The target is ribonuclease P protein component 1 from Candidatus Lokiarchaeota archaeon.

Target sequence: MKIKPRNIINQKLIGLRVQVLSVHNNLPKWEGLIIDETKNLFIISEKNKKKEIRIPKNGNLFRFYVKNKIIEVNGSLLIGRPEYRIKMKRKY

Starting nanobody, numbered sequentially along the chain: QVQLVESGGGLVQPGGSLRLSCAASGIISDYYIMGWYRQAPGKQRELVARSYRSGYALYADSVKGRFTISRDNDKSTVYLQMNSLKPEDTAVYYCNINQWRDNGSPISNSWGQGTQVTVSS

Structure prediction before any mutation:
């Protein structure tokens, strides 16, 4: 399925490359792949590292790299269990 | 407190297979990560594989393609299928569980007692 700015909150985000920025000052904080998520967190694997970091969705701006696009989403819009977010907010 | 029970270790010939399992019991949070580590005599403990709730897995380079980690979230159990075993895989294999609250704060990092895997050359 094509990922677009309008439908990204309804998408499976596991496997996407992401840059995390503070919504407060737009300074970059982390970069890596989303490998898991909870209601309030993304679990991100930093490139070339054998460990993960836990990043709150609230308070962060998420810059997704999807093929030839960059899609920025305020993490507050991504709050929710992945199974609920994907299914219940699907666009028609 | 979380308790980990490993099983499935043993002695096997090179090229053989073993399946390890580890069951976690006690108070387990909504979010946790389980994995396998190993320690050979005279060496430091090293990551073998880590399984995430999503189904994503991380592997050490030395075991990619030969080992498969899987997880049963309903039973809080993790498995390690070890194929094409080599003498250098000989080690004590430890189960690990790491738990966090949904806000990202840590709860615990717990280890099993270990199970011996011996691959005779």
């Amino acid at each position: 399925m094509k990922i677009k700015p309008r439908n990204i909150i309804n998408q499976k985000l596991i496997g996407l490359r992401v840059q995390v920025l503070s919504v407060h000052n737009n300074l970059p904080k982390w970069e890596g792949l989303i490998i898991d998520e909870t209601k309030n967190l993304f679990i991100i694997s930093e490139k070339n590292k054998k460990k993960e970091i836990r990043i709150p969705k609230n308070g962060n701006l998420f810059r997704f790299y999807v093929k030839n696009k960059i899609i920025e989403v305020n993490g507050s819009l991504l709050i929710g269990r992945p199974e609920y977010r994907i299914k219940m907010k699907r666009k028609y | 407190q979380v308790q980990l029970v490993e099983s499935g270790g043993g002695l096997v010939q090179p090229g053989g297979s073993l399946r390890l399992s580890c069951a976690a019991s006690g108070i387990i949070s909504d979010y946790y990560i389980m994995g396998w580590y190993r320690q050979a005599p005279g060496k430091q403990r090293e990551l073998v594989a880590r399984s995430y709730r999503s189904g994503y897995a991380l592997y050490a380079d030395s075991v990619k393609g030969r080992f498969t980690i899987s997880r049963d979230n309903d039973k809080s159990t993790v498995y390690l299928q070890m194929n094409s075993l080599k003498p250098e895989d000989t080690a004590v294999y430890y189960c690990n569980i790491n738990q966090w609250r949904d806000n990202g704060s840590p709860i615990s990092n717990s280890w099993g007692q270990g199970t011996q895997v011996t691959v005779s050359s």

Nothing here is measured: all structures and effects on binding are computed predictions.

## Trial 1: Y31F+R50T

Binding after Y31F+R50T is predicted to be much weaker. In the parent, here the starting nanobody, Y31 of CDR1 hydrogen-bonds to target D36, and R50 of CDR2 forms a salt bridge with target E52. The mutations remove both the hydroxyl and the charge, and no reliable complex emerges. Either loss could be responsible.

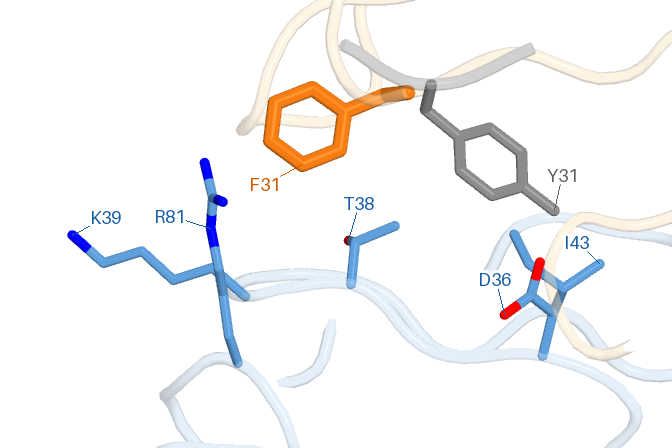
Y31F near target D36, T38 and I43, with the old side chain gray, the new one orange and target residues blue. In every panel, a dashed line is a polar contact in that particular model; the discussion ignores those that don't recur across predictions.

## Trial 2: S54I+Y56F

Modelling S54I+Y56F suggests far poorer binding to the target. In the parent's CDR2, S54 hydrogen-bonds to the backbone of target I35, while Y56 rests against the same residue. The variant cannot be placed with confidence. Isoleucine may be too bulky and nonpolar for the serine's site, but its effect cannot be separated from that of Y56F.

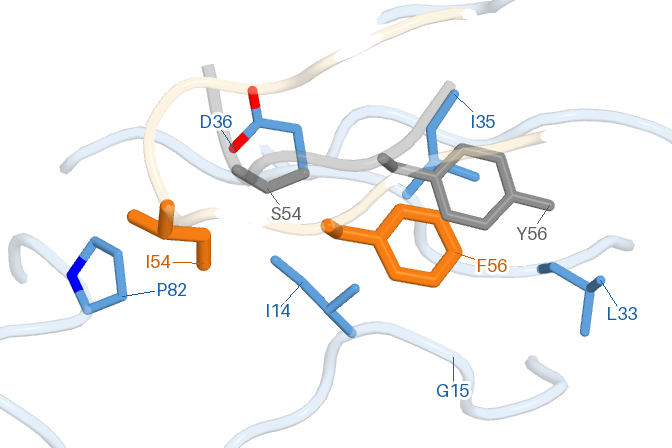
S54I+Y56F beside target I14, L33, I35 and D36.

## Trial 3: N98Y

Versus the parent, the N98Y variant is predicted to be much the weaker binder. N98, in CDR3, makes no consistent contact with the target, and the variant has no dependable bound structure. The contacts therefore do not explain this result.

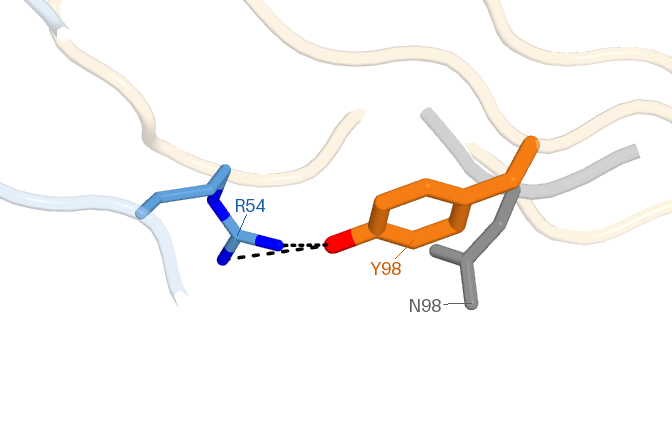
N98Y shown with target R54.

## Trial 4: Y31K

According to the prediction, Y31K makes the nanobody far worse at holding the target. Besides donating a hydrogen bond, Y31 lies against target D36, T38 and I43. Lysine could in principle pair with the aspartate, yet no convincing complex results. A flexible, charged chain is probably a poor substitute for the ring's broad surface.

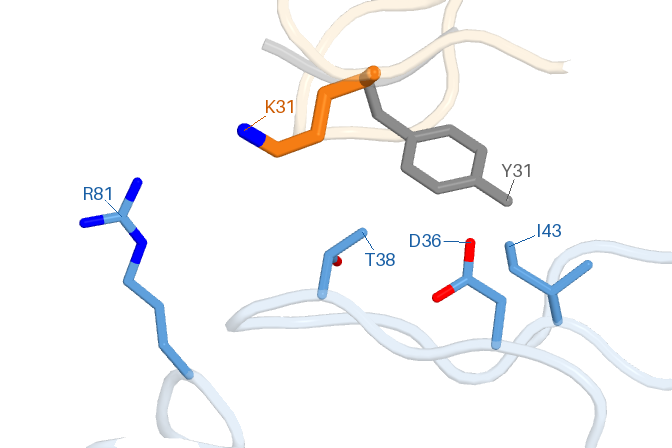
Y31K among target D36, T38, I43 and R81.

## Trial 5: W100E

Binding after W100E is predicted to be stronger. In CDR3, W100 leans against target R54, whereas glutamate forms a salt bridge with it. Elsewhere, binder I33 and Y52 lose their packing against target E52 and I43, respectively, and binder D102 now bonds to target T38 through backbone. The new charge pair appears to outweigh the lost packing, and this variant becomes the parent.

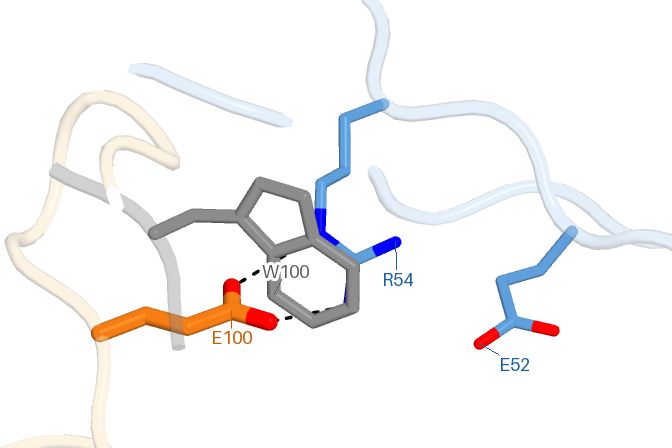
W100E beside target E52 and R54.

## Trial 6: R50G+S54D

Modelling R50G+S54D suggests much poorer binding, with no trustworthy placement on the target. Glycine removes a positive side chain from CDR2. Aspartate brings a negative one to the spot where binder S54 touches target I14 and D36. Both changes plausibly suit this acidic stretch badly, although neither is tested alone.

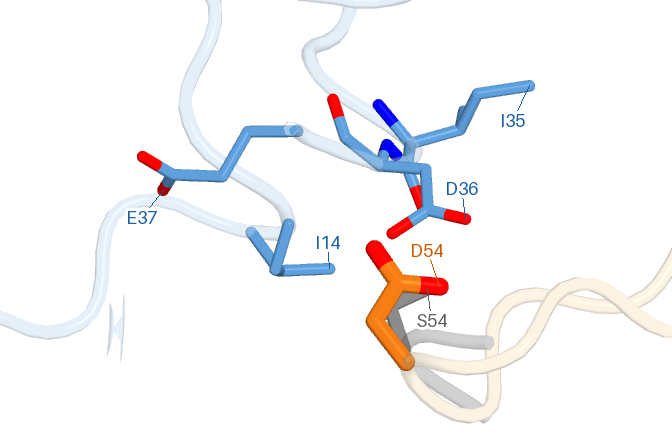
S54D, with the variant laid onto the earlier design's pose, near target I14, I35, D36 and E37.

## Trial 7: I33A

Against the parent, the I33A variant is expected to be the weaker binder. I33, in CDR1, only grazes target R54, and alanine keeps no regular contact. Binder R53 even gains a salt bridge to target E83, so the contacts explain little. The larger side chain may help support the binding loops.

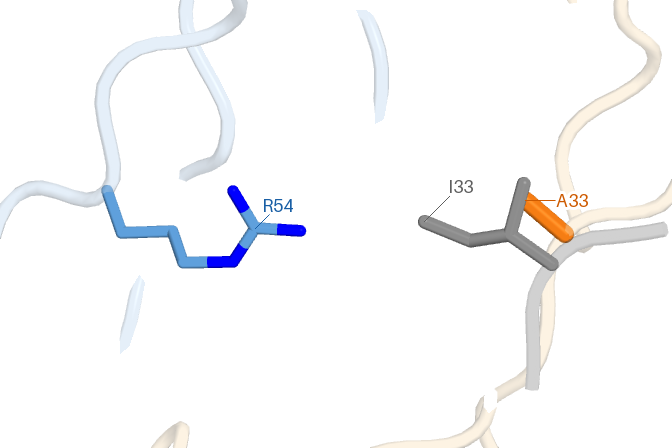
I33A shown with target R54.

## Trial 8: Y31F

According to the prediction, Y31F alone leaves the nanobody worse at holding the target. Phenylalanine preserves the packing against target D36, T38 and I43 but cannot hydrogen-bond to D36. Binder D102 also loses its bond to target N40. Because the two rings differ only by a hydroxyl, this comparison suggests that the hydroxyl itself contributes.

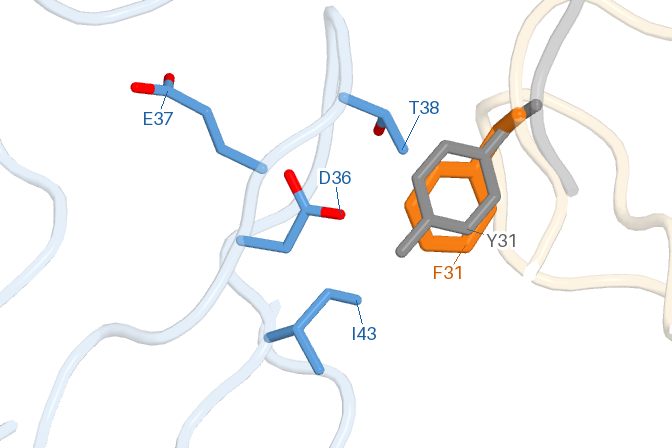
Y31F against target D36, T38 and I43.

## Trial 9: Y56R+D102N

Predicted binding after Y56R+D102N is weaker. Arginine at binder position 56 keeps contact with target I35 but trades L33 for I14. In CDR3, asparagine retains the backbone hydrogen bond with target T38 and loses the bond to N40. The cost could come from giving up the aromatic ring, the negative charge or both.

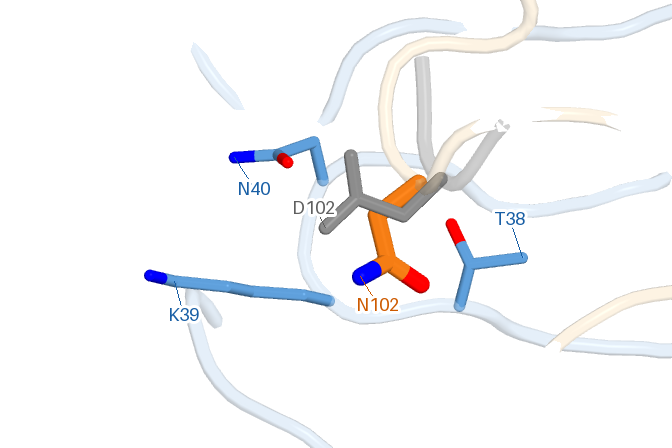
D102N beside target T38, K39 and N40.

## Trial 10: I33S+N103D

Modelling I33S+N103D points to far poorer binding. Serine gives up the faint contact with target R54, while CDR3 position 103 exchanges a light touch on target L41 for a backbone hydrogen bond with N40. Binder Y31 loses target D36 and I43 and bonds to R81 instead. That disruption may explain the result, though it cannot be assigned to either mutation.

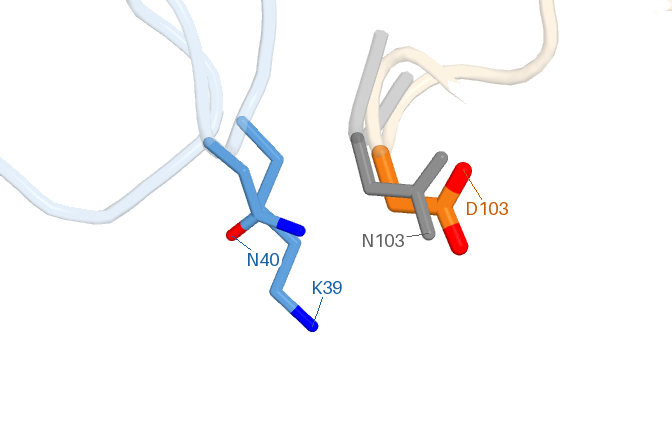
N103D, with the old binder laid onto the new pose, near target K39 and N40.

## Trial 11: Y52R

Compared with the parent, Y52R is predicted to give the weaker binder. Y52, in CDR2, lies across target I35, D36 and E52 and hydrogen-bonds to E52. Arginine forms salt bridges with both acids but also approaches the positive target R54, and binder R53 loses its bonds to target D36 and E37. Repulsion and disturbed neighbours seem to cost more than the salt bridges provide.

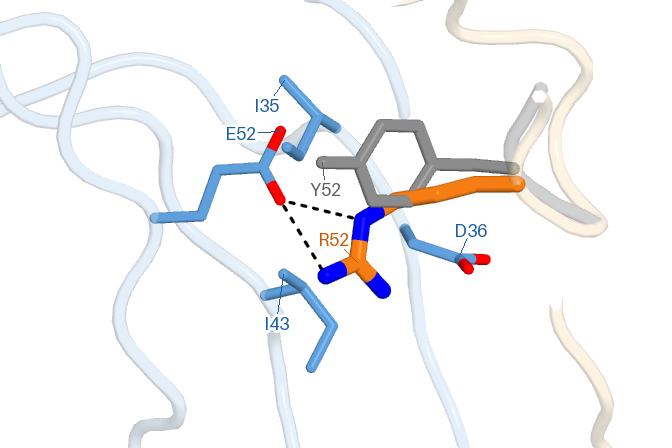
Y52R among target I35, D36, I43 and E52.

## Trial 12: Y52I

In the prediction, Y52I makes the nanobody much worse at holding the target, and its bound position becomes uncertain. Isoleucine is hydrophobic but lacks tyrosine's reach and cannot hydrogen-bond to target E52. Together with Y52R, this suggests that the site prefers an uncharged ring with a polar tip.

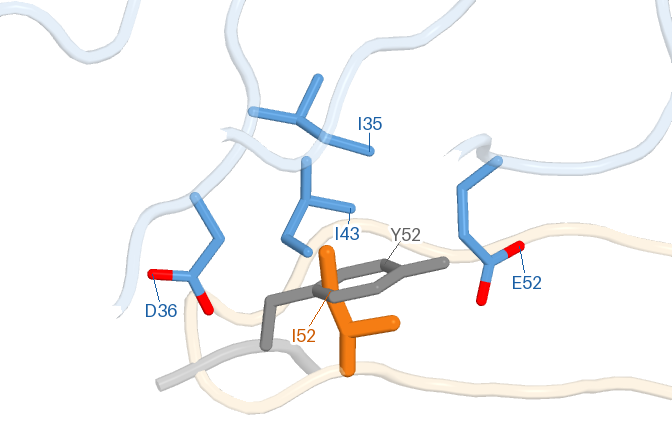
Y52I near target I35, D36, I43 and E52.

## Trial 13: Y56W+D102E

Binding after Y56W+D102E is computed to be stronger. Tryptophan covers more of a hydrophobic patch, adding target I14 and G15 to L33 and I35. Glutamate, one carbon longer than aspartate, reaches target R81 to form a salt bridge and hydrogen-bonds to the backbone of target K39 in place of N40. Either mutation could supply the gain, and both join W100E in the new parent.

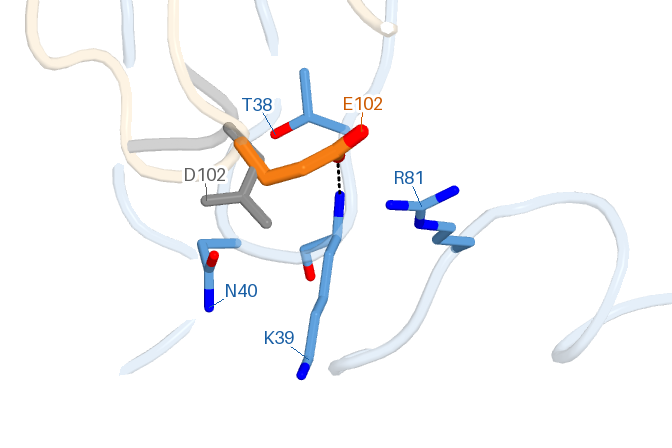
D102E beside target T38, K39, N40 and R81.

## Trial 14: S54R

Modelling S54R suggests far poorer binding. The binder's new arginine forms salt bridges with target D36 and E83, but the serine's hydrogen bonds to I35 and D36 disappear. Binder R53 also loses its bond to the backbone of target E37. As the paired mutations containing S54I and S54D also fare badly, this site probably needs serine's small size and close hydrogen bonding.

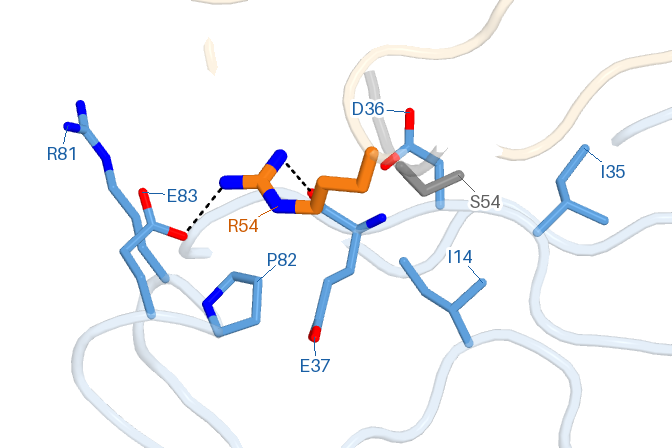
S54R among target I14, I35, D36, E37 and E83.

## Trial 15: R53H

Versus the parent, the R53H variant is expected to bind more weakly. Histidine keeps the backbone hydrogen bond between this CDR2 position and target D36 but loses arginine's bond to the backbone of target E37. The shorter side chain probably cannot span the distance.

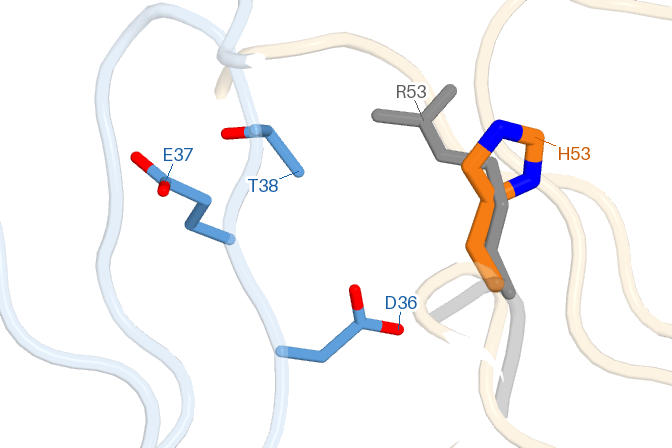
R53H beside target D36, E37 and T38.

## Trial 16: R53S

According to the prediction, R53S loosens the nanobody's hold on the target. Serine keeps the backbone bond to target D36 and adds another hydrogen bond there. However, the link to target E37 is again lost, as is the packing of binder E102 against target T38. An extra bond nearby apparently does not replace arginine's length and charge.

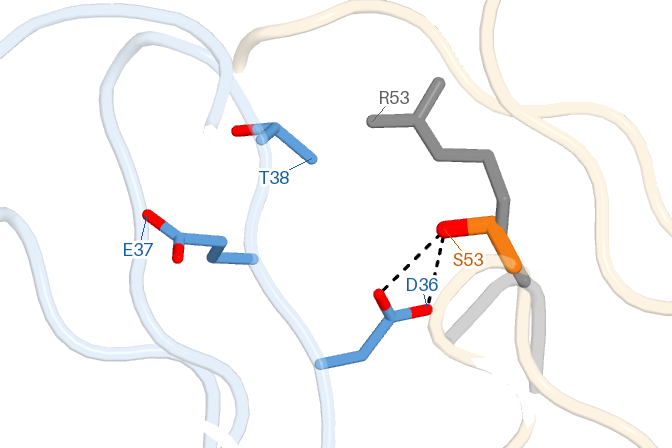
R53S beside target D36, E37 and T38.

## Trial 17: I33N+R53Y

Binding after I33N+R53Y is predicted to be much weaker. Asparagine puts a polar group where binder I33 brushes target E52 and R54, and tyrosine replaces the arginine bonded to target D36 and E37. There is no reliable complex to inspect. Both positions are sensitive to single mutations, so both may contribute.

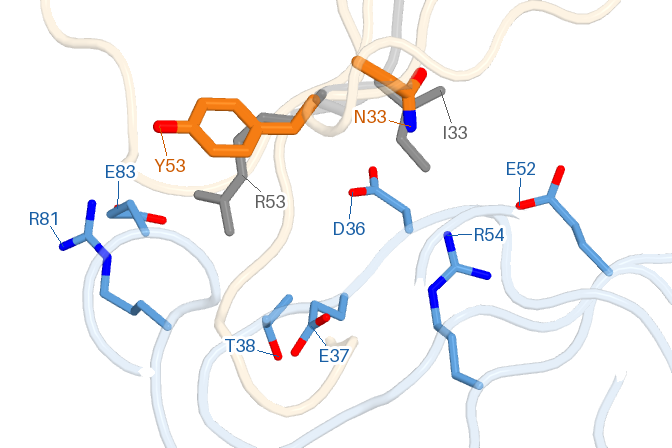
I33N+R53Y shown with target D36, E37, E52 and R54.

## Trial 18: D30Y

Modelling D30Y suggests better binding to the target. In CDR1, D30 forms a salt bridge with target R81. Tyrosine instead lies against target R81 and E83 and hydrogen-bonds to E83, while binder R53 exchanges its bond to target E37 for a salt bridge with E83. A neutral, polar ring may suit this pair of opposite charges better than an acid does. The mutation is kept.

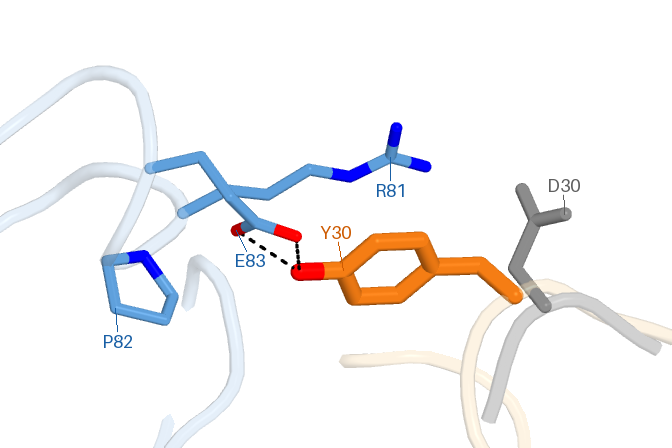
D30Y against target R81, P82 and E83.

## The resulting design

The best design is D30Y+Y56W+W100E+D102E. Its interface is modelled with confidence, and its predicted binding is far better than that of the starting nanobody.

Final sequence: QVQLVESGGGLVQPGGSLRLSCAASGIISYYYIMGWYRQAPGKQRELVARSYRSGWALYADSVKGRFTISRDNDKSTVYLQMNSLKPEDTAVYYCNINQERENGSPISNSWGQGTQVTVSS

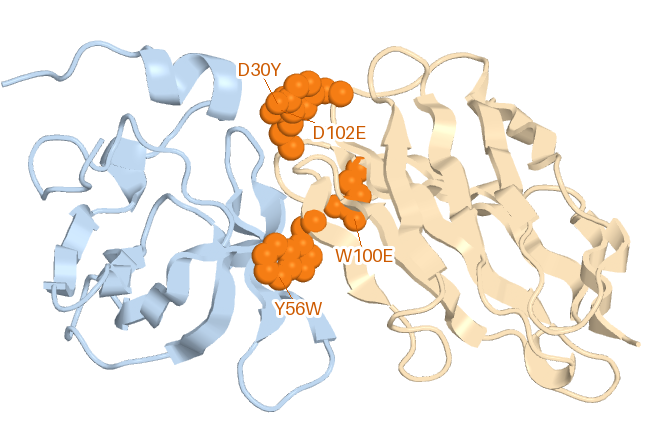
The whole final complex, with the target pale blue, the binder pale orange and side chains that differ from the start as orange spheres.

The predictions favor a binder centred on target I35 and D36. On the nanobody, this means tyrosines at 31 and 52 for packing and hydrogen bonding, a long, positive arginine at 53 and a small serine at 54. Around that core, they favor tyrosine at 30 against target R81 and E83, and glutamate at 100 opposite target R54. Tryptophan at 56 over target L33 and I35, and glutamate at 102 reaching target R81, are favored as a pair.

The predictions argue against enlarging binder S54, shortening R53 or replacing either core tyrosine, even when a substitution offers new salt bridges. They also favor leaving binder I33 and N98 in place, although these residues make little or no direct contact with the target.